# Fitting an antibody Fv to the polar loops of an FHA domain

A surface of polar loops poses a difficult chemical problem. Its amides, hydroxyls and charges are already satisfied by water, so a binder must replace that water with well-placed partners. The site on this target, an FHA domain containing protein from Lentisphaera, was such a surface, with both positive and negative charges and little hydrophobic area.

Target sequence: MKGIKKHRVAFLDIKRLDEQVQTYKLKEGDTIIGRTKDNSIQLAFPNISRHHSKISFSNETYSIEDLESTNGTYVNGISIAKCVLHPNDVIEIGDTHLFYYEREELIS

Starting Fv: VH: QVQLKESGPGLVAPSQSLSITCTVSGFSLTINNVHWVRQPPGKGLEWLGVILTTGRTHYNSALMSRVSISKDNSKSQVFLKMKSLQTDDTAMYYCARLKLGDDDDGDDGDYWGQGTSVTVSS VL: QAVVTQESALTTSPGETVTLTCRSSTGAITDRQYVNWVQEKPDHLFTGLIGGTSNRTPGVPARFSGSLIGDKAALTITGAQTEDEAIYFCALRFGQSLVFGGGTKLTVL

Structure prediction before any mutation:
């Protein structure tokens, strides 16, 4: 099995209340999360800041940072300023839950 | 018309618990946070905590073990509970809707309740 | 830990412009570290003046304005009136917490 290359790809399953889950595939650029349309992920709800949180990629890991939002960014129930994301982490922004997970993909 | 009104017990014995109800009107607790603040006699203001639109709470670290905030959105009520009261917990207690920034769609304006007096005495 | 500092007292006269300041022990106040101003009058009457650093509560007289000046937040009363004699508190946001200043007693003579 040597010679087969794999890389990790990260995803967010985005769920609000009883709504259907939407899956977002993270890229190596910045992912801005917030209320307005200029965000990478728009959460168009009153209790979410215009630019609320940022997910960034560095050193082959994803981190989430709160952009000094009014109501905060939470990871696993804890308010955060910035932290590294690990598989099965739950991000909460307003009433929205974002489930972080990783999958291995083969390099073709 | 935005209004907040506190209702509390008035007199509380030392070591007992305090419960205060803030009844709000003219705005929704689903899009506005509510803060609790107290003022001891002849002293300044002390922030006690906040309940966010989501029901999450944050507290003054000096009081965190004794303070609990909850709400009922459908009844337009916010509740403050404090345990293990001592005489230095004597104060006016206020609930307030504070606009911390224009970065969200929460309603504009800062509004304070009239306050309720709590005296801790044996 | 953070300490919010205000002038303990200021004196002004009717018609004058007076500026009250609010300073953080943690350094310069940022544009995301929002500042609220509240007025206290007898007996324990609190009126919210300014939220989000500069947003006047509806119904508050236009002579009250909030801003950032240098490293500090400021409440400016342009053309002070005798009824403006009161105690003024600022509150600074630190993450999800608030810290109040000690209050400034404004005398209008």
């Amino acid at each position: 099995m040597k010679g087969i290359k794999k890389h990790r790809v990260a995803f967010l399953d985005i769920k609000r209340l009883d709504e259907q889950v939407q899956t977002y595939k993270l890229k190596e650029g910045d992912t801005i999360i917030g209320r307005t349309k200029d965000n990478s992920i728009q959460l168009a709800f009153p209790n979410i800041s215009r630019h609320h949180s940022k997910i960034s990629f560095s050193n082959e890991t994803y981190s989430i940072e709160d952009l000094e939002s009014t109501n905060g960014t939470y990871v696993n129930g804890i308010s955060i300023a910035k932290c590294v994301l690990h598989p099965n982490d739950v991000i909460e922004i307003g009433d929205t839950h974002l489930f972080y997970y990783e999958r291995e993909e083969l390099i073709s | 018309q935005v209004q907040l009104k506190e209702s509390g017990p008035g007199l509380v014995a030392p070591s007992q618990s305090l419960s205060i109800t803030c009844t709000v009107s003219g705005f929704s607790l689903t899009i506005n946070n509510v803060h609790w603040v107290r003022q001891p006699p002849g002293k300044g203001l002390e922030w006690l905590g906040v309940i966010l639109t989501t029901g999450r709470t944050h507290y003054n670290s000096a009081l965190m073990s004794r303070v609990s905030i909850s709400k009922d959105n459908s009844k337009s009520q916010v509740f403050l509970k404090m345990k293990s009261l001592q005489t230095d917990d004597t104060a006016m207690y206020y609930c307030a809707r504070l606009k911390l920034g224009d970065d969200d769609d929460g309603d504009d304006g800062d509004y304070w309740g009239q306050g309720t007096s709590v005296t801790v005495s044996s | 830990q953070a300490v919010v500092t205000q002038e303990s007292a200021l004196t002004t006269s009717p018609g004058e412009t007076v500026t009250l300041t609010c300073r953080s022990s943690t350094g310069a106040i940022t544009d995301r570290q929002y500042v609220n101003w509240v007025q206290e009058k007898p007996d324990h009457l609190f009126t919210g003046l300014i939220g989000g650093t500069s947003n006047r509560t509806p119904g508050v007289p236009a002579r009250f304005s909030g801003s950032l000046i240098g490293d500090k937040a400021a409440l400016t009363i342009t053309g002070a009136q005798t009824e403006d004699e009161a105690i003024y508190f600022c509150a600074l946001r630190f993450g999800q917490s608030l810290v109040f200043g000690g209050g400034t007693k404004l005398t209008v003579l």

Every structure and every effect on binding described here was computed, and none was measured. Numbering is sequential along each chain and follows no antibody scheme. Binder residues carry the prefix VH or VL, and residues without a prefix belong to the target.

In the starting model, the acidic CDR-H3 faced Arg35 and Arg50. CDR-H2 lay across Asn47, Asn71, Tyr74 and Glu92, while VL met the loop around Glu68 and Ser69. Each step was made on the running best and compared with it.

## Step 1: VH Leu52→Tyr

VH Leu52, in CDR-H2, rested against Asn71. Given tyrosine here, the binder was predicted to bind the target far worse.

The complex could no longer be placed reliably, leaving no new contacts to inspect. A large aromatic ring may not have fitted the space that leucine occupied.

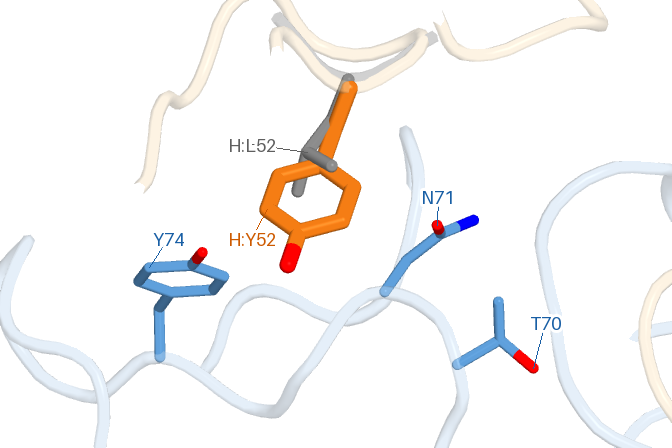
VH Leu52→Tyr, with the old side chain in gray, the new one in orange, and target Thr70, Asn71 and Tyr74 in blue. Throughout, dashed lines are the polar contacts of just the one model drawn; the description keeps to bonds found in a majority of the models.

## Step 2: VH Asn33→Ser

VH Asn33, in CDR-H1, formed a hydrogen bond with Asn71. When introduced, serine impaired predicted binding.

It only grazed Thr70 and Asn71. VH Thr53 switched from Asn47 to Asn71, and VH Arg56 lost its bond to the Gly77 backbone. Serine was probably too short to replace the amide.

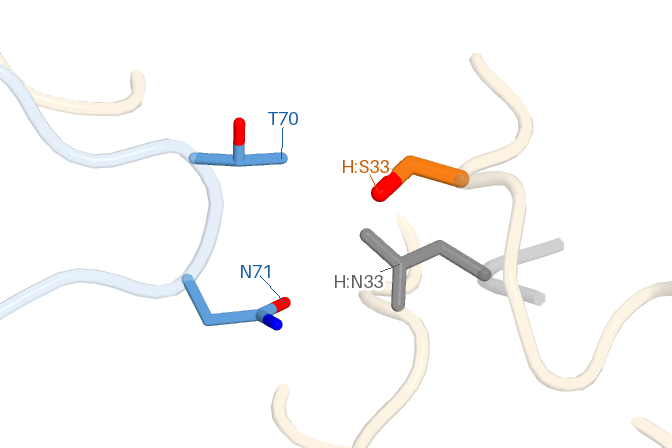
VH Asn33→Ser beside target Thr70 and Asn71.

## Step 3: VH Arg56→Thr

VH Arg56, in CDR-H2, lay against Tyr74, bonded to the Gly77 backbone and formed a salt bridge with Glu92. The mutation to threonine greatly weakened predicted affinity.

No dependable binding arrangement emerged. Threonine presumably lacked the reach to cover Tyr74 while offering Glu92 a polar partner.

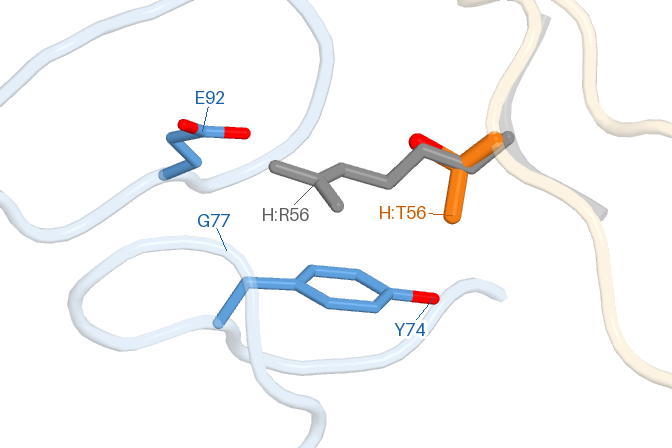
VH Arg56→Thr with target Tyr74, Gly77 and Glu92.

## Step 4: VL Gly95→Arg

VL Gly95, in CDR-L3, had no lasting contact with the target. It was changed to arginine, and the computed outcome for binding was an improvement.

The arginine hydrogen-bonded to Ser79 and the Ile80 backbone, so its length apparently extended the interface from an unused position. This design became the running best.

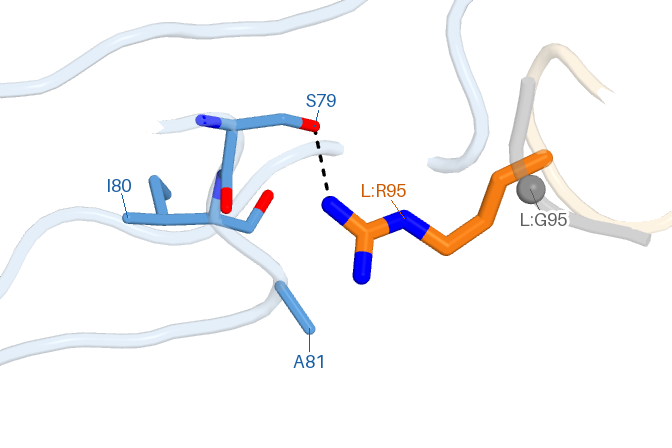
VL Gly95→Arg near target Ser79, Ile80 and Ala81.

## Step 5: VH Asn33→Asp

VH Asn33 still bonded to Asn71. After its mutation to aspartate, the binder was expected to hold the target more loosely than the running best did.

Aspartate kept only marginal contact with Asn71. Since it matches asparagine in size but lacks the amide NH2, this position probably needed a neutral hydrogen-bond donor as well as reach.

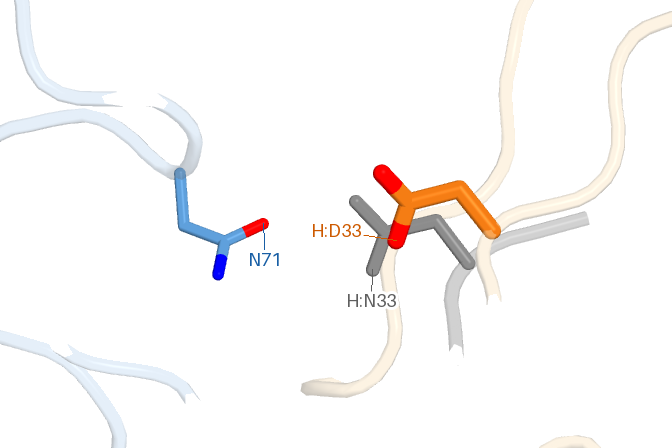
VH Asn33→Asp beside target Asn71.

## Step 6: VH Asn33→Asp + VH Asp102→Pro

VH Asn33 bonded to Asn71, while VH Asp102, in CDR-H3, by now only brushed Arg50. Given aspartate and proline respectively, the binder was predicted to bind far worse.

Neither new residue made firm contact. VH Thr53 again moved its bond to Asn71, VH His58 stopped packing against Tyr74, and VL Arg93 lost its bond to the Ser69 backbone. The decline exceeded that with aspartate alone, suggesting an added cost from proline, perhaps through stiffening the loop.

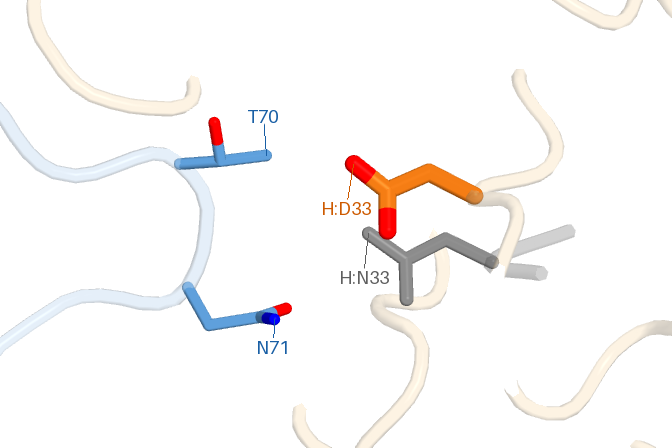
VH Asn33→Asp with target Thr70 and Asn71.

## Step 7: VL Arg32→Ser + VL Gln96→Arg

VL Arg32, in CDR-L1, leaned on Glu68. VL Gln96, in CDR-L3, bonded to the backbone of Ser69 and Thr70 and lay against Asn71. Introduced together, serine and arginine severely impaired predicted binding.

Serine bonded to Glu68, while the new arginine paired with Asp66, bonded to the Ser69 backbone and touched Gly72. These plausible contacts did not explain so large a decline, although losing glutamine's fit at Thr70 and Asn71 may have contributed.

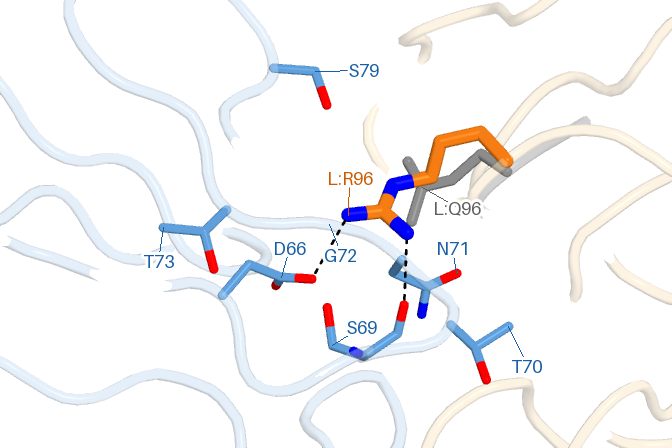
VL Gln96→Arg with target Asp66, Ser69, Thr70, Asn71 and Gly72.

## Step 8: VH Asp102→Trp + VL Gln96→Thr

VH Asp102 skimmed Arg50, and VL Gln96 held the loop from Ser69 to Asn71. The mutations to tryptophan and threonine weakened predicted affinity.

Tryptophan settled against Arg50, but threonine merely grazed Ser79. VL Arg93 gained a bond to the Thr70 backbone, which perhaps could not make up for glutamine's lost bonds. The effects of the two mutations were not separated.

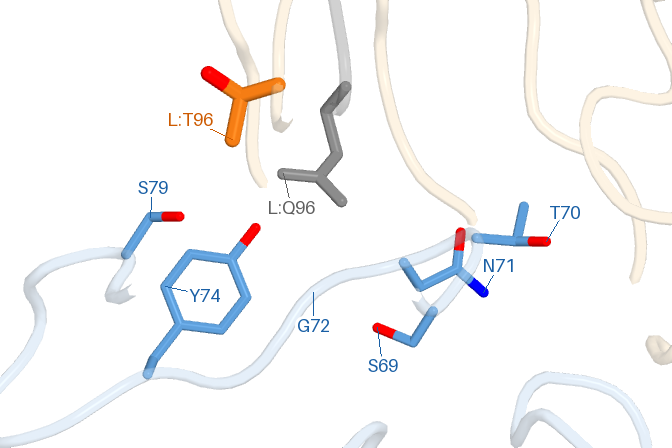
VL Gln96→Thr with target Ser69, Thr70, Asn71 and Ser79.

## Step 9: VL Arg32→Lys

VL Arg32, resting on Glu68, was changed to lysine. The computed outcome for binding was essentially no change.

Lysine lay against Glu68 too, suggesting that either long, positive side chain suited this acidic neighbor. The running best kept arginine.

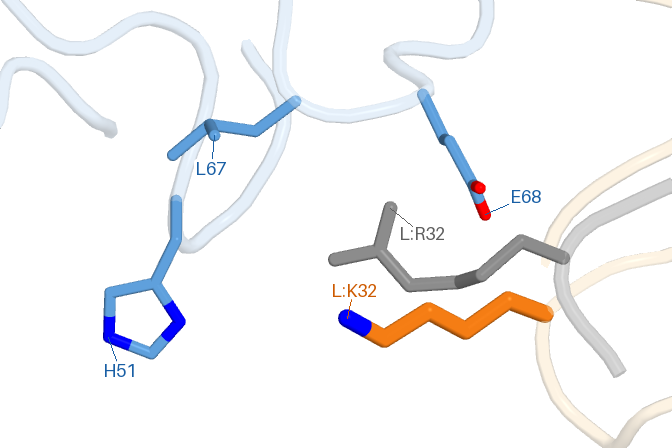
VL Arg32→Lys near target His51, Leu67 and Glu68.

## Step 10: VH Arg56→His + VH Asp105→Glu

VH Arg56 engaged Tyr74, Gly77 and Glu92, whereas VH Asp105, in CDR-H3, now scarcely reached Arg35 and Pro46. After mutation to histidine and glutamate, the binder was expected to hold on more tightly than the running best did.

Histidine lay against Tyr74 and hydrogen-bonded to Glu92, so a salt bridge there seemed dispensable. Glutamate packed against Arg35 and Pro46, with a salt bridge to the former and a backbone-to-backbone bond to the latter. Its extra methylene may have restored these contacts, which aspartate had made in the starting model. Both mutations were carried forward, though neither could be credited alone.

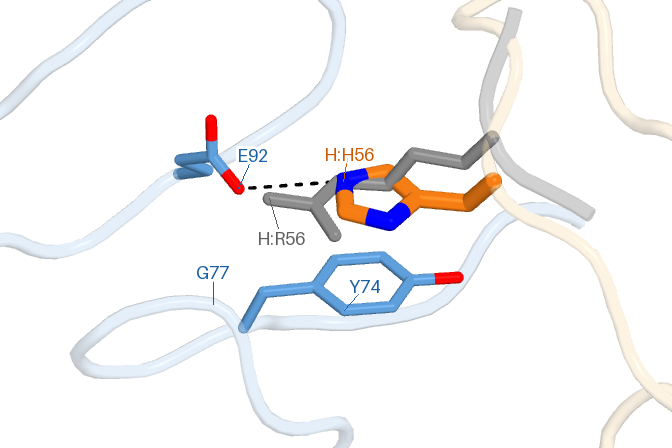
VH Arg56→His with target Tyr74, Gly77 and Glu92.

## Step 11: VH Asp104→Met + VH Gly106→Val

In CDR-H3, VH Asp104 rested on Thr70 and VH Gly106 brushed Pro46. Given methionine and valine, the binder was predicted to bind about as well as before.

Methionine spread over Asn47, Thr70 and Asn71, while valine stayed at the fringe of Pro46. Covering polar groups with a hydrophobic chain may have cost as much as it gained. Neither mutation was kept.

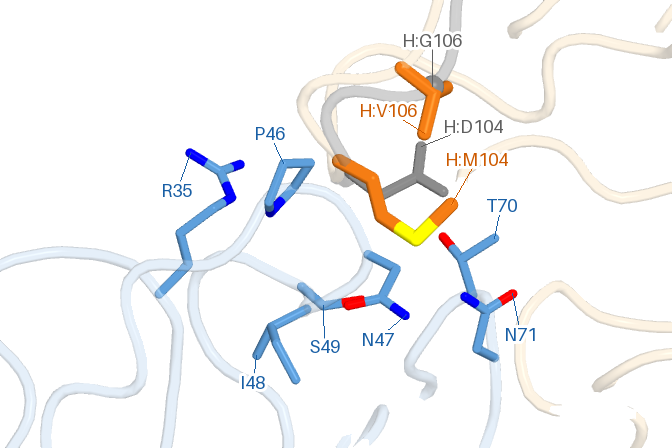
VH Asp104→Met + VH Gly106→Val near target Pro46, Asn47, Thr70 and Asn71.

## Step 12: VH Thr53→Ile + VH Asp103→Ala

VH Thr53, in CDR-H2, touched and bonded to Asn47. VH Asp103, in CDR-H3, formed a salt bridge with Arg50, touched Ser49 and bonded through its backbone to Arg35 and Arg50. When introduced, isoleucine and alanine greatly impaired predicted binding.

Isoleucine touched Asn47 without a hydrogen bond, and alanine made no stable contact. VH Asp102 came against Arg50, and VH Asp104 left Thr70 for Arg35. This rearrangement apparently could not offset removing both a hydroxyl and a carboxylate.

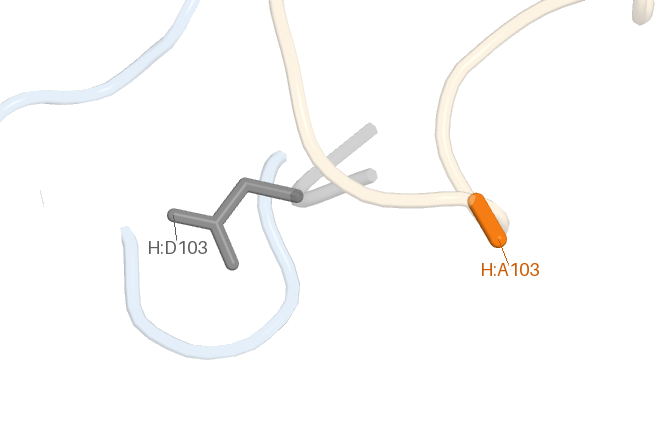
VH Asp103→Ala, with the old binder laid onto the new pose and no target residue close enough to draw.

## Step 13: VH Leu52→Ile + VH Gly101→Asp

VH Leu52 lay against Asn71, and VH Gly101, in CDR-H3, had no regular partner. They were changed to isoleucine and aspartate, and the computed outcome for binding was an improvement.

Isoleucine contacted Tyr74 as well as Asn71, and aspartate hydrogen-bonded to Thr70. VH Thr54 gained contact with Asp95, while VH Asp104 left Thr70. VH Asp103 left Ser49 and traded its backbone bond to Arg35 for a salt bridge. Closer packing, the new polar bonds or both may have helped. The pair was carried forward.

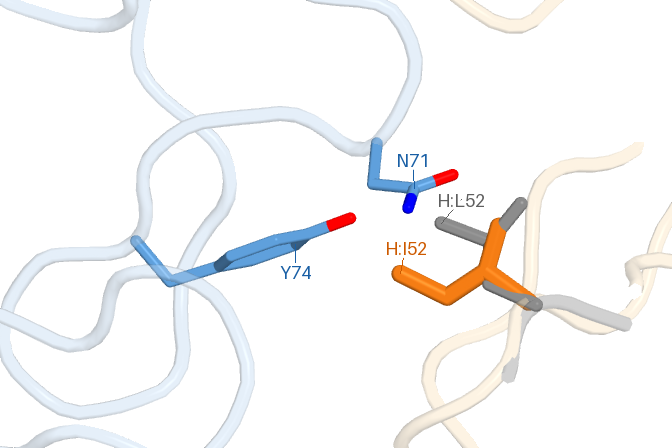
VH Leu52→Ile beside target Asn71 and Tyr74.

## Step 14: VH Asp103→Leu + VL Arg32→Ala

VH Asp103 paired with Arg35 and touched Arg50, while VL Arg32 leaned on Glu68. After mutation to leucine and alanine, the binder was expected to hold on more loosely than the running best did.

Leucine lay against Asn47, Ile48 and Thr70, alanine still touched Glu68, and VH Glu105 lost its packing against Arg35. Each mutation removed a charge complementary to the target, so either could have contributed.

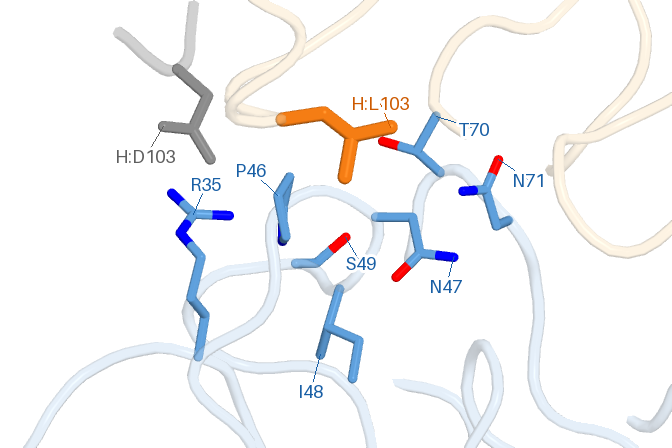
VH Asp103→Leu near target Arg35, Asn47, Ile48 and Thr70, with the old binder laid onto the new pose.

## Step 15: VH Asp101→Tyr + VL Gln96→Asp

VH Asp101 bonded to Thr70, and VL Gln96 to the backbone of Ser69 and Thr70. The mutations to tyrosine and aspartate sharply weakened predicted affinity.

Tyrosine only skimmed Glu68, and the new aspartate bonded to Ser79. Contacts of VH Thr54 with Asp95, VH Asp103 with Arg50 and VL Arg93 with Glu68 also disappeared. Releasing the Thr70 loop from both chains probably unsettled the wider interface.

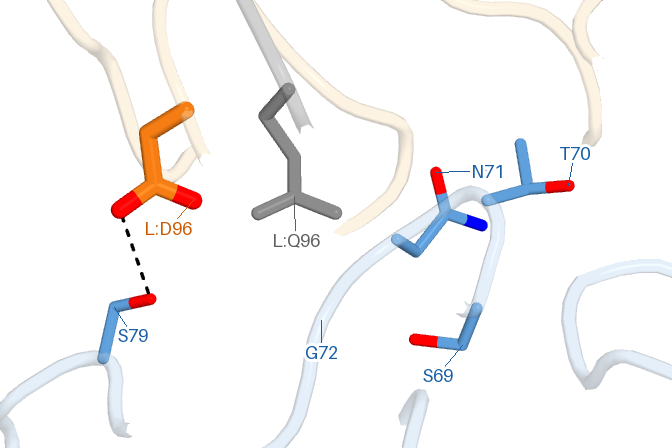
VL Gln96→Asp with target Ser69, Thr70, Asn71 and Ser79.

## Step 16: VH His56→Leu + VL Arg32→His

VH His56 nestled against Tyr74, Gly77 and Glu92, bonding to the last, and VL Arg32 touched Glu68. Introduced together, leucine and histidine severely impaired predicted binding.

Leucine retained only Tyr74, while the new histidine still met Glu68. VL Arg95 lost a salt bridge it had acquired with Asp66, and some packing against Arg35 and Asp95 vanished, although CDR-H3 gained bonds to Ser49 and Arg50. Leaving Glu92 unpartnered was a plausible cause, but the VL mutation could not be excluded.

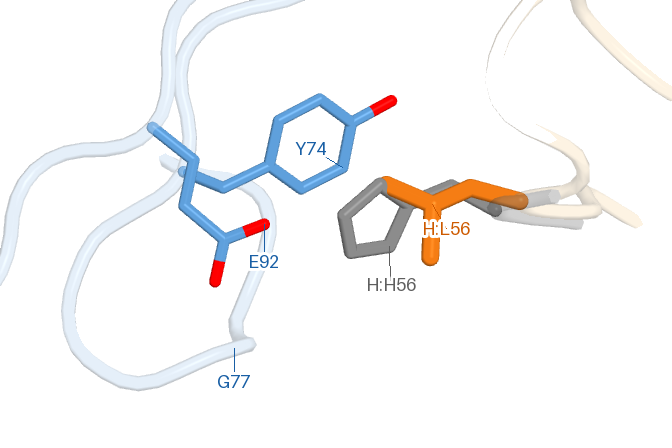
VH His56→Leu with target Tyr74, Gly77 and Glu92.

## Step 17: VH Asp101→His

VH Asp101, hydrogen-bonded to Thr70, was changed to histidine. The computed outcome for binding was a decline.

Histidine rested on Thr70 and bonded to the Glu68 backbone. CDR-H3 gained other contacts, but VH Asp102 lost the salt bridge it had by then formed with Arg50, and VH Glu105 stopped packing against Arg35. A small acid probably suited this loop's arrangement better than a ring did.

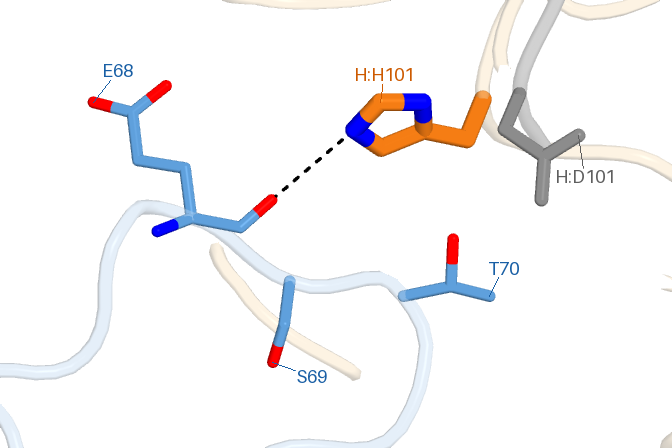
VH Asp101→His near target Glu68, Ser69 and Thr70.

## Step 18: VH Asp102→Gln + VL Gln96→Thr

VH Asp102 paired with Arg50, and VL Gln96 held the loop from Ser69 to Asn71. After mutation to glutamine and threonine, the binder was expected to grip more loosely than the running best did.

The new residues only brushed Arg50 and Ser79 respectively. VL Arg93 shifted a backbone bond from Glu68 to Thr70, and VL Arg95 lost its bridge to Asp66. Lost charge pairing and lost backbone bonds may both have mattered.

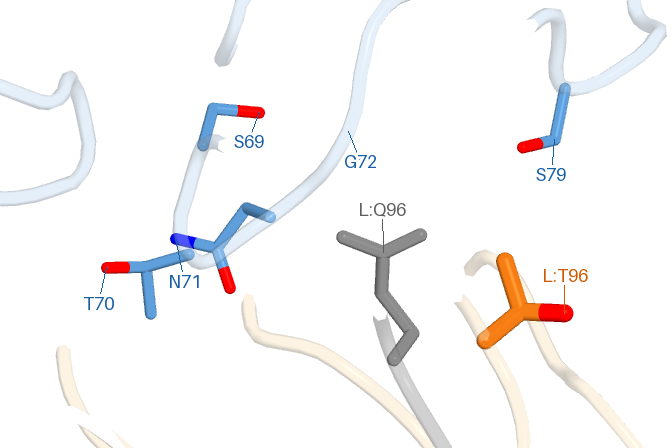
VL Gln96→Thr beside target Ser69, Thr70, Asn71 and Ser79.

## The resulting design

The overall best was the design from step 13, carrying VH Leu52→Ile + VH Arg56→His + VH Gly101→Asp + VH Asp105→Glu + VL Gly95→Arg. It was predicted to bind far better than the starting Fv, and its interface was modelled with confidence.

Final Fv: VH: QVQLKESGPGLVAPSQSLSITCTVSGFSLTINNVHWVRQPPGKGLEWLGVIITTGHTHYNSALMSRVSISKDNSKSQVFLKMKSLQTDDTAMYYCARLKLDDDDEGDDGDYWGQGTSVTVSS VL: QAVVTQESALTTSPGETVTLTCRSSTGAITDRQYVNWVQEKPDHLFTGLIGGTSNRTPGVPARFSGSLIGDKAALTITGAQTEDEAIYFCALRFRQSLVFGGGTKLTVL

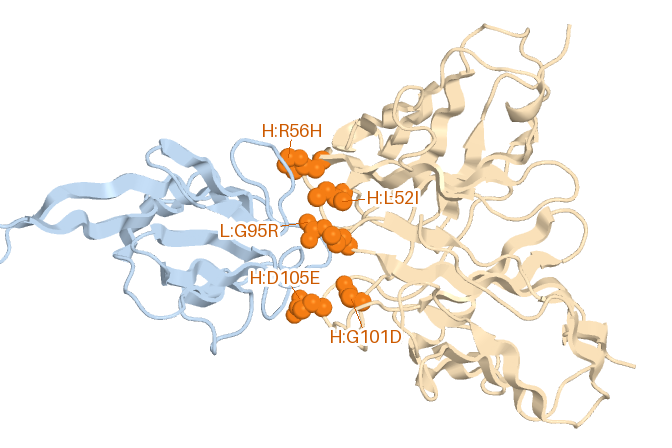
The whole final complex, with the target in pale blue, the binder in pale orange and the side chains that differ from the start as orange spheres.

## What this target wanted from a binder

Around Asn71 and Tyr74, the predictions favored a neutral amide at VH 33, a compact aliphatic chain at VH 52, and a residue at VH 56 able to cover Tyr74 while bonding to Glu92. VH Thr53 and VH His58 supplied hydrogen bonds to Asn47 and Tyr74.

They also favored complementary charges. Acids at VH 102, 103 and 105 faced Arg35 and Arg50, a long positive chain at VL 32 met Glu68, and arginine at VL 95 reached Asp66 and Ala81. Between these regions, a small acid at VH 101 bonded to Thr70, while VL Arg93 and VL Gln96 held that loop's backbone.

The predictions argued against bulky rings at VH 52 or VH 101, serine or aspartate at VH 33, and side chains at VH 56 unable to bond to Glu92. Every design that replaced VL Gln96 or VH Asp103 also fared worse, though always with a second mutation present. On this polar surface, the favored designs kept well-placed hydrogen bonds and charge pairs, and extra contact area alone did not ensure a predicted gain.